Fitting a nanobody to a partly oily, partly acidic surface

How do you cover an oily patch that has negative charges along its edge? Nonpolar side chains gain from being shielded from water, while glutamates need either water or a polar partner. This site on the Prevotellaceae UPF0102 protein SAMN04487827_0766 offers both kinds of chemistry, spread over a helix, a loop and a strand.

The target sequence: MAAHNELGRWGEEVASEFLQHQGYEILERDWKSGHHDLDIIATKGDTLVFVEVKTRRNRLYGAPEEAIDYKKRLALQSAINHYVKSHCAYANVRFDVISIVGMIGNNMPEIDHIMDVTLI

The starting binder, a 120-residue nanobody: ELQLVESGGGLVQAGGSLTVSCAASGRLSDYFLSGWSRQAPGKERELVAGILQSGKTHYADTVKGRFTISRDNAKNTLYLQMNSLKPEDTAMYYCAAGAHTPSGTSEDYWGQGTQVTVSG

Here is the predicted structure of the unmutated complex.
């Protein structure tokens, strides 16, 4: 994610607070693995959850997870593998997408949390 | 049902300062996101500033550095301190608060607004 994208940065703050409100513990934000960044790494119970945040101005057409192209999916999988190898002892690993629509404008943002998305 | 009542608007000269307040009928700290939006005549409502449950803040580019959002949890009051006011800041200012369910569905509450008019 580009560091100067204010909408994306606010979206990640919103997503992080949303997850905490839902009982997740945030472990990392913007975790770097070479040229690949993991937006949010969190836990809930014994599950380690990796979250990709997608921010849109308008309502998403089609499933939000389908907006992640193959090259990006491979990069995310590689970064997740790197994190898991470097950190011990999670019984379950899950990848989620949080889609945020309408961050700026007439209404409060709409948040869709899509759990357990298959990367490959 | 949360009720929000804005106050503190009025006429102020360019370069002046003004604080608008939003009194809530319930605990603002229970709401995921709170904020201020504004609507100038003939324009769409736009986000001015937001504050998350954690206290993290966001500002529209047009007000960054001049406006400060804050929340007093003891008084259940949201504030917007406006400094270095310009004629283009003239608008009806609306307070809002929202909570999101685990499914991501938002529950938004809005006040009736308070008019801020900047002359000169």
């Amino acid at each position: 994610m580009a560091a100067h994208n204010e909408l994306g940065r606010w979206g990640e703050e919103v997503a992080s607070e949303f997850l905490q409100h839902q009982g997740y513990e945030i472990l990392e934000r913007d975790w770097k693995s070479g040229h690949h960044d993991l937006d949010i790494i969190a836990t809930k119970g014994d599950t380690l959850v990796f979250v990709e945040v997608k921010t849109r101005r308008n309502r998403l057409y089609g499933a939000p997870e389908e907006a992640i192209d193959y090259k990006k999916r491979l990069a995310l999988q590689s970064a997740i593998n790197h994190y898991v190898k470097s950190h011990c002892a999670y019984a379950n690993v899950r990848f989620d997408v949080i889609s945020i629509v309408g961050m700026i404008g007439n209404n409060m943002p709409e948040i869709d949390h899509i759990m357990d998305v298959t990367l490959i | 049902e949360l009720q929000l009542v804005e106050s503190g608007g009025g006429l102020v000269q360019a370069g002046g300062s003004l604080t608008v307040s939003c009194a809530a009928s319930g605990r603002l700290s229970d709401y995921f996101l709170s904020g201020w939006s504004r609507q100038a005549p003939g324009k769409e409502r736009e986000l001015v500033a937001g504050i998350l449950q954690s206290g993290k803040t966001h500002y529209a580019d047009t007000v960054k550095g001049r406006f400060t959002i804050s929340r007093d949890n003891a008084k259940n009051t949201l504030y917007l301190q406006m400094n270095s006011l310009k004629p283009e800041d003239t608008a009806m200012y609306y307070c809002a608060a929202g909570a999101h369910t685990p499914s991501g569905t938002s529950e938004d509450y809005w006040g009736q607004g308070t008019q801020v008019t900047v002359s000169g």

All structures and outcomes here are computed predictions, with no experiment behind them. Numbering runs sequentially along each chain and follows no antibody scheme. Each trial edits the best binder so far, the incumbent, and edits carry forward only when the variant beats it.

Is binding preserved in the variant with L33W and H100L? No, it is predicted to fall. The binder's L33 rests against target W10, M108 and P109, while its H100 touches target F18 and I111 and hydrogen-bonds to the backbone of P109. Tryptophan may crowd the first spot, and a leucine side chain cannot make that bond, but the variant has no reliable placement and neither edit can be singled out.

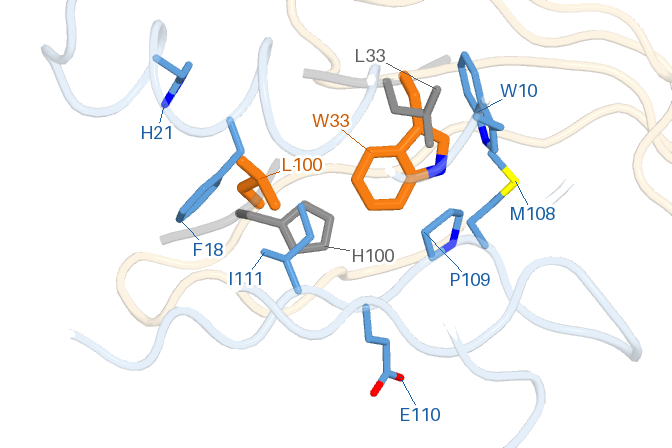
H100L and L33W, with old side chains in gray, new ones in orange, and target residues including W10, F18 and P109 in blue. Dashes in these pictures mark polar contacts in a single prediction; a bond that most other predictions lack is treated as absent in the text.

What's the binding outcome of S54K? A large predicted reduction. In the binder's CDR2 loop, S54 hydrogen-bonds to target E17 through both backbone and side chain. Lysine's contacts are uncertain, but a complementary charge on a long, flexible chain seems a poor substitute for a short, well-placed hydroxyl.

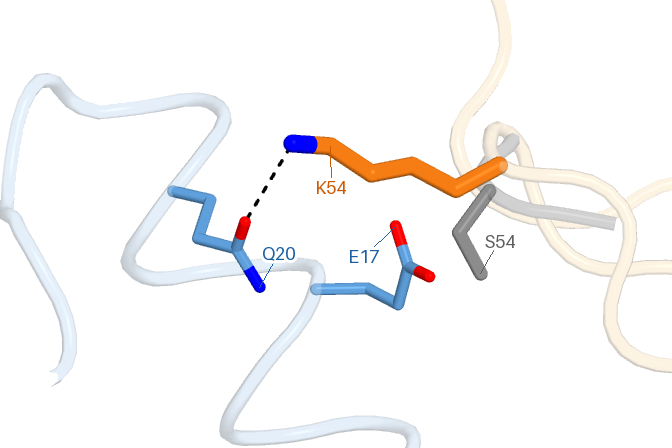
S54K beside target E17 and Q20.

Where does the variant with F32L and L52S land relative to the incumbent? Far below it in predicted binding. Binder F32 covers target V14, E17, F18 and I111, and binder L52 lies along target W10, E13, V14 and E17. No dependable complex emerges, though both edits remove nonpolar surface, which plausibly leaves the helix less well covered.

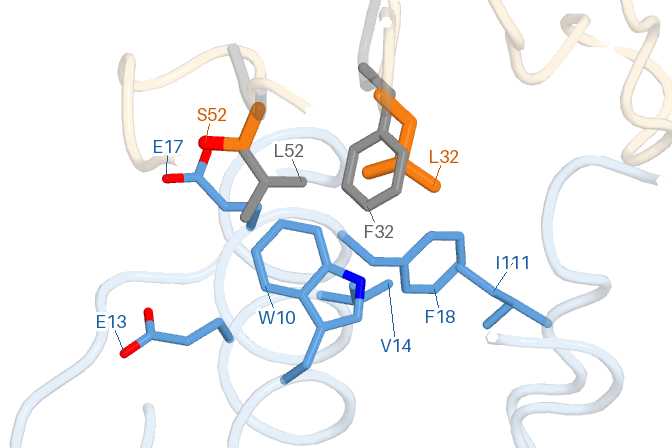
F32L and L52S laid onto the earlier design's pose, near target W10, V14 and F18.

How does Q53F alter the way the binder recognises the target? Modelled recognition worsens. Q53, in CDR2, only grazes target E17 and H21. A nonpolar ring may be ill suited to those polar neighbours, but its position is unresolved.

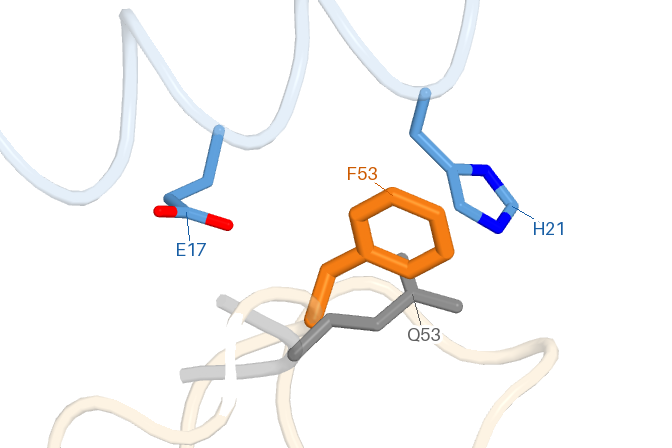
Q53F beside target E17 and H21.

Do H58R and P102S together improve binding? No, they are predicted to make it much worse. H58 in CDR2 leans on target W10, and P102 in CDR3 on target Q22. Each edit removes a ring from a contact, but the new arrangement is unclear and the pair shares one result.

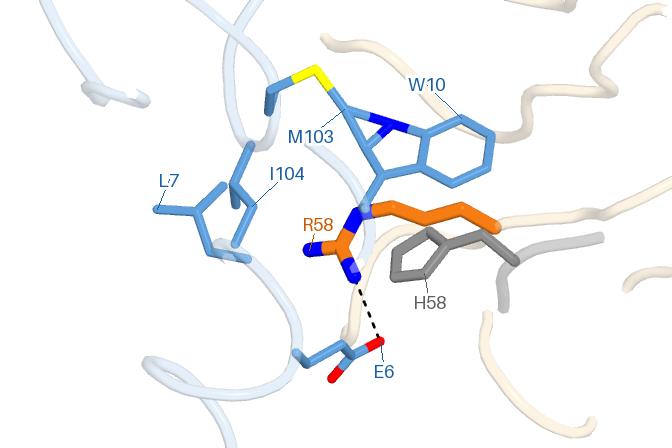
H58R near target E6, L7 and W10.

Is binding preserved with P102H? No, computed binding drops sharply. Besides touching target Q22, proline restricts the binder's backbone. Histidine could loosen CDR3 or fit badly, and there is no trustworthy structure to tell which.

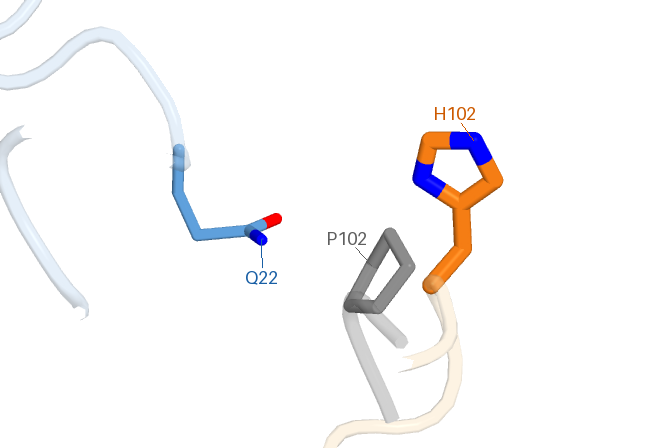
P102H beside target Q22.

What does H58V do to binding? It brings a large predicted reduction. Histidine offers a flat ring to target W10, and a short, branched valine probably cannot match that reach or shape. Where the valine ends up is not established.

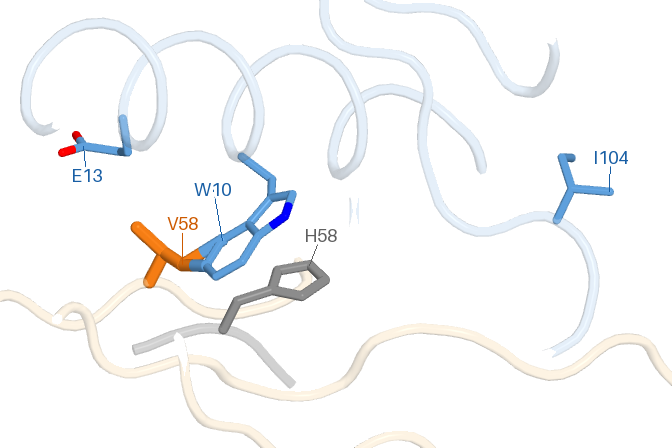
H58V near target W10, E13 and I104.

Where does the combination of F32W and G104F land? Far below the incumbent, by prediction. Binder F32 already sits among target V14, F18 and I111, while binder G104 just brushes the latter two. Adding bulk at both positions may overfill the same area, although the variant cannot be placed with confidence.

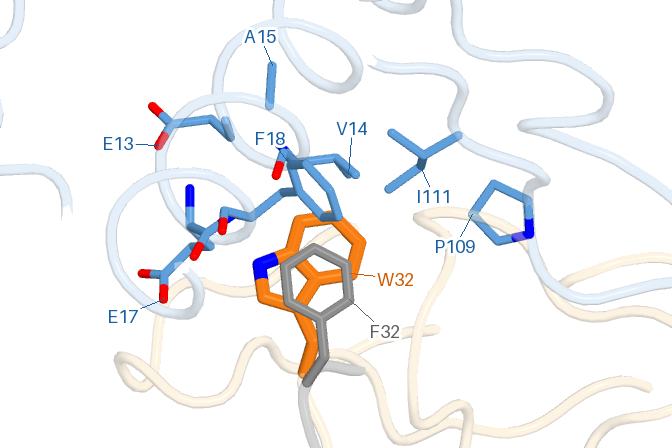
F32W laid onto the earlier design's pose, among target V14, E17, F18 and I111.

How does L52N alter recognition? It is predicted to become much worse. Asparagine is close to leucine in size but polar. Its contacts are unknown, yet the result suggests that this CDR2 position needs a nonpolar surface against target W10 and V14.

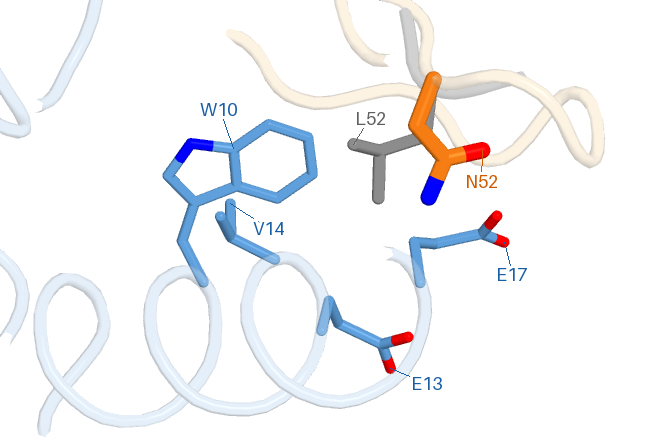
L52N laid onto the earlier design's pose, beside target W10, E13, V14 and E17.

Does G104I improve binding? No, modelled binding is far worse. The glycine has only a glancing contact with target F18 and I111, and the variant's geometry is unsettled, so contacts explain little. CDR3 may need glycine's small size or backbone freedom here.

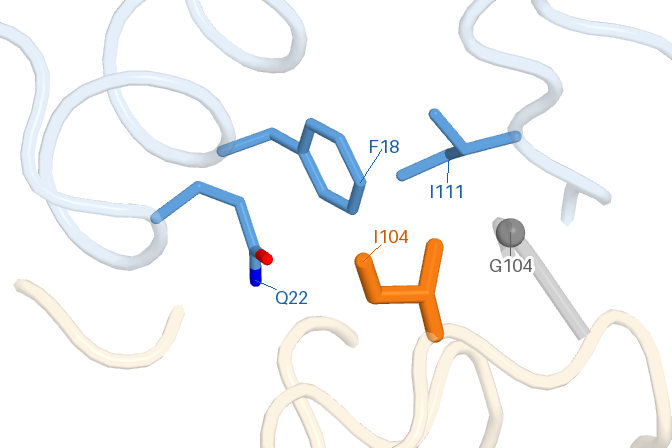
G104I near target F18, Q22 and I111.

Is binding preserved with F32K and L52Y? No, it is expected to fall steeply. The original side chains both cover target V14 and its helical neighbours. Lysine brings a charge to an oily spot and tyrosine needs more room than leucine. Either could hurt, and no firm binding mode is available to separate them.

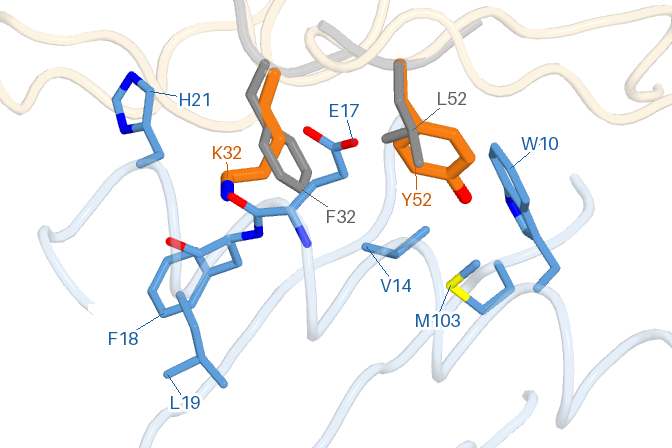
L52Y and F32K laid onto the earlier design's pose, near target W10, V14, E17 and F18.

What's the outcome of K56Q? A large reduction in predicted binding. K56, in CDR2, lies against target E13. Glutamine's placement is uncertain, but losing a positive charge beside this acidic helix is a likely cost.

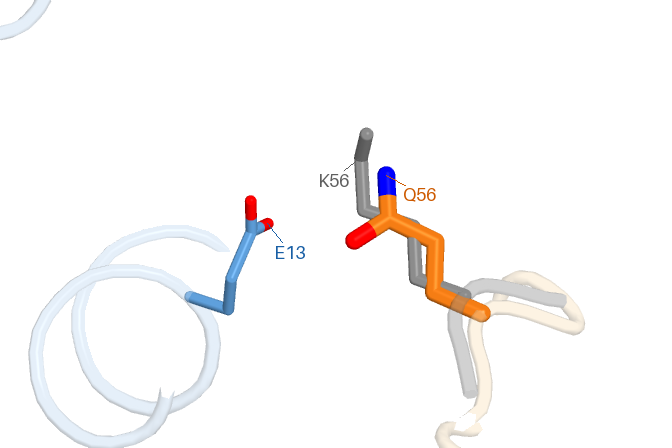
K56Q beside target E13.

Where does D108T land relative to the incumbent? Above it in predicted binding, so it becomes the new incumbent. Both aspartate and threonine at this CDR3 position touch the target's M108, and an uncharged side chain with a methyl group is plausibly better company for methionine. Other contacts shift too. Binder F32 and H100 now reach target H21, as does a backbone hydrogen bond from binder D30, while F32 leaves target E17 and H100 leaves target I111.

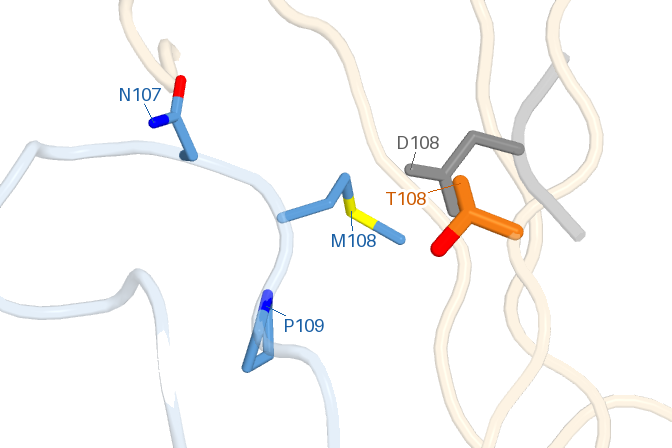
D108T beside target N107, M108 and P109.

How does H100A alter recognition? Modelled recognition improves greatly, and the edit is kept. In the incumbent, H100 touches target F18, H21 and Q22. Alanine still reaches F18 and H21 with only a methyl group. The bond from binder D30 to target H21 disappears, along with a contact between binder T105 and target D112. Those losses do not explain the gain, but a smaller side chain may let CDR3 settle more comfortably against the helix.

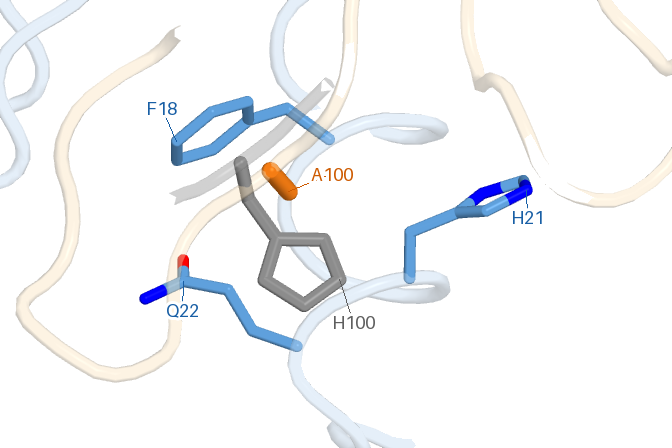
H100A beside target F18, H21 and Q22.

Do K56R and G98A improve binding? Yes, the prediction improves, and both carry forward. Arginine keeps the packing and salt bridge that lysine now makes with target E13, without lysine's close approach to the positive target R29. That may ease repulsion. Binder position 98 only skims target M108 with either residue, and binder F32 loses contact with target V14. Alanine might stiffen CDR3, so the credit cannot go to either edit alone.

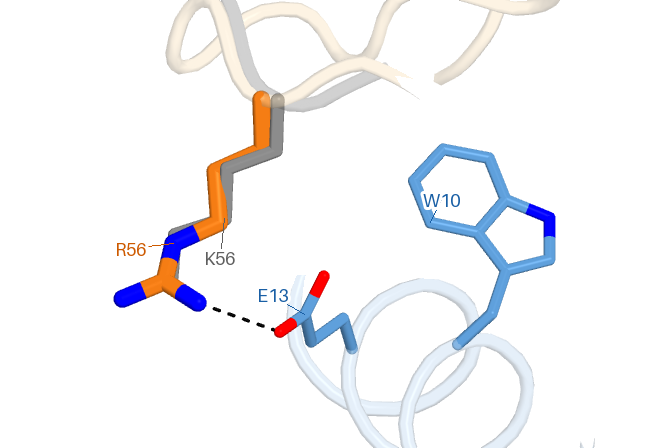
K56R beside target W10 and E13.

Is binding preserved in the G104T variant? No, it is predicted to weaken. Binder G104 now makes a backbone-to-backbone hydrogen bond with target H113. Threonine keeps it, packs against H113 and adds a side-chain bond to its backbone. Nearby binder residues gain contacts with target F18 and Q22, but binder S29 loses its backbone bond to target H21. The additions may come at the price of strain in the loop.

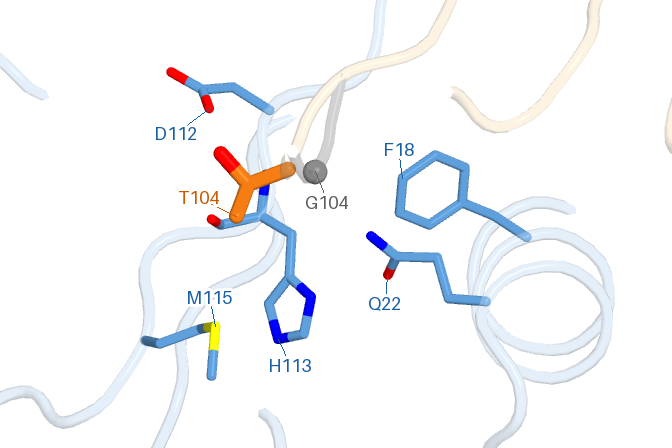
G104T near target F18, Q22, D112 and H113.

What's the binding outcome of G50M? No meaningful predicted shift, so the incumbent stays. Glycine at this CDR2 position hardly reaches target W10, whereas methionine meets both W10 and I104 on the target. The binder's framework also gains contacts with target I104 and G105. However, binder S29, F32 and L33 lose contacts with target H21, E17 and W10 respectively, so gains and losses may cancel.

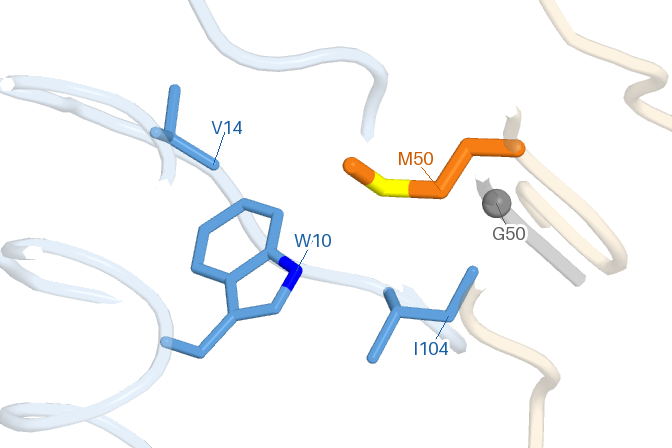
G50M near target W10, V14 and I104.

Where does T108W land? Below the incumbent in computed binding. Tryptophan keeps the contact with target M108 and also lies against target P109, hydrogen-bonding to its backbone. Meanwhile binder L33 loses target M108, binder L47 shifts its contacts along the target loop, and the bond to target H21 passes from binder S29 to D30. The large ring seems to win its place by disturbing its neighbours.

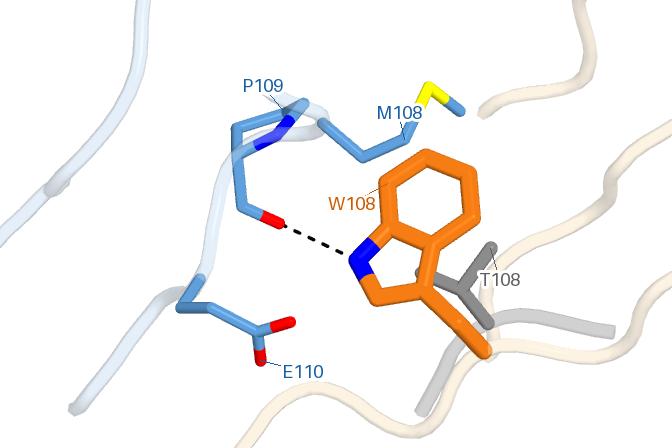
T108W beside target M108, P109 and E110.

How do D30Y and A100L alter recognition? It worsens greatly in the model. Y30, in CDR1, takes over the backbone bond to target H21 from binder S29, where D30 had scarcely made contact. Leucine keeps alanine's contacts with target F18 and H21 and extends to Q22, as histidine did. Among other shifts, binder F32 loses target E17 and binder L47 loses target M108. Too much bulk at position 100 would fit the earlier trials, though D30Y may contribute.

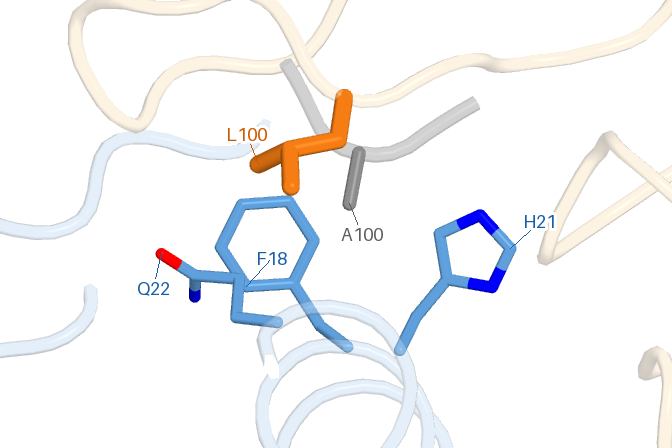
A100L beside target F18, H21 and Q22.

The best design overall carries K56R, G98A, H100A and D108T. It is predicted to bind far better than the start, and its interface is modelled with confidence.

Its sequence: ELQLVESGGGLVQAGGSLTVSCAASGRLSDYFLSGWSRQAPGKERELVAGILQSGRTHYADTVKGRFTISRDNAKNTLYLQMNSLKPEDTAMYYCAAAAATPSGTSETYWGQGTQVTVSG

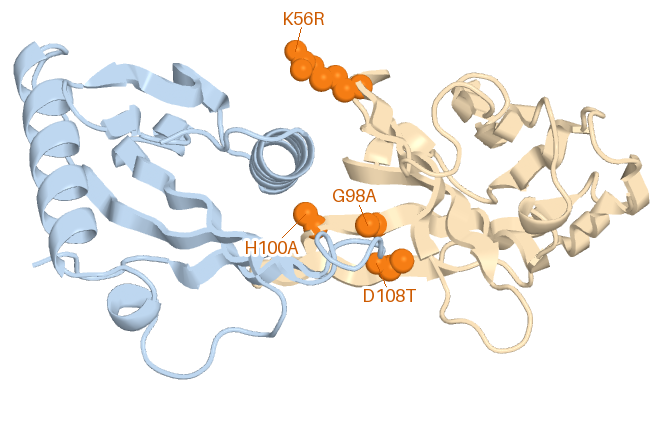
The whole final complex, with the target in pale blue, the binder in pale orange and the side chains that differ from the start as orange spheres.

So what does this target want from a binder? The predictions favor a nonpolar centre, with binder F32 against target F18 and I111, and binder L33, L52 and the ring of H58 around target W10. Along the acidic edge they favor matched polar partners: a short serine at binder position 54 for target E17, and a positive side chain at 56 for target E13. Binder K64 also forms a salt bridge with target E6.

In CDR3, the predictions favor modest side chains: alanine at 100 facing target F18 and H21, uncharged threonine at 108 against target M108, and proline left at 102. Glycine is preferred at 104, where the backbones of binder G104 and S106 pair with the target strand at H113 and I111. They argue against making the centre polar, removing the glutamates' partners, or enlarging these CDR3 side chains merely to add contacts.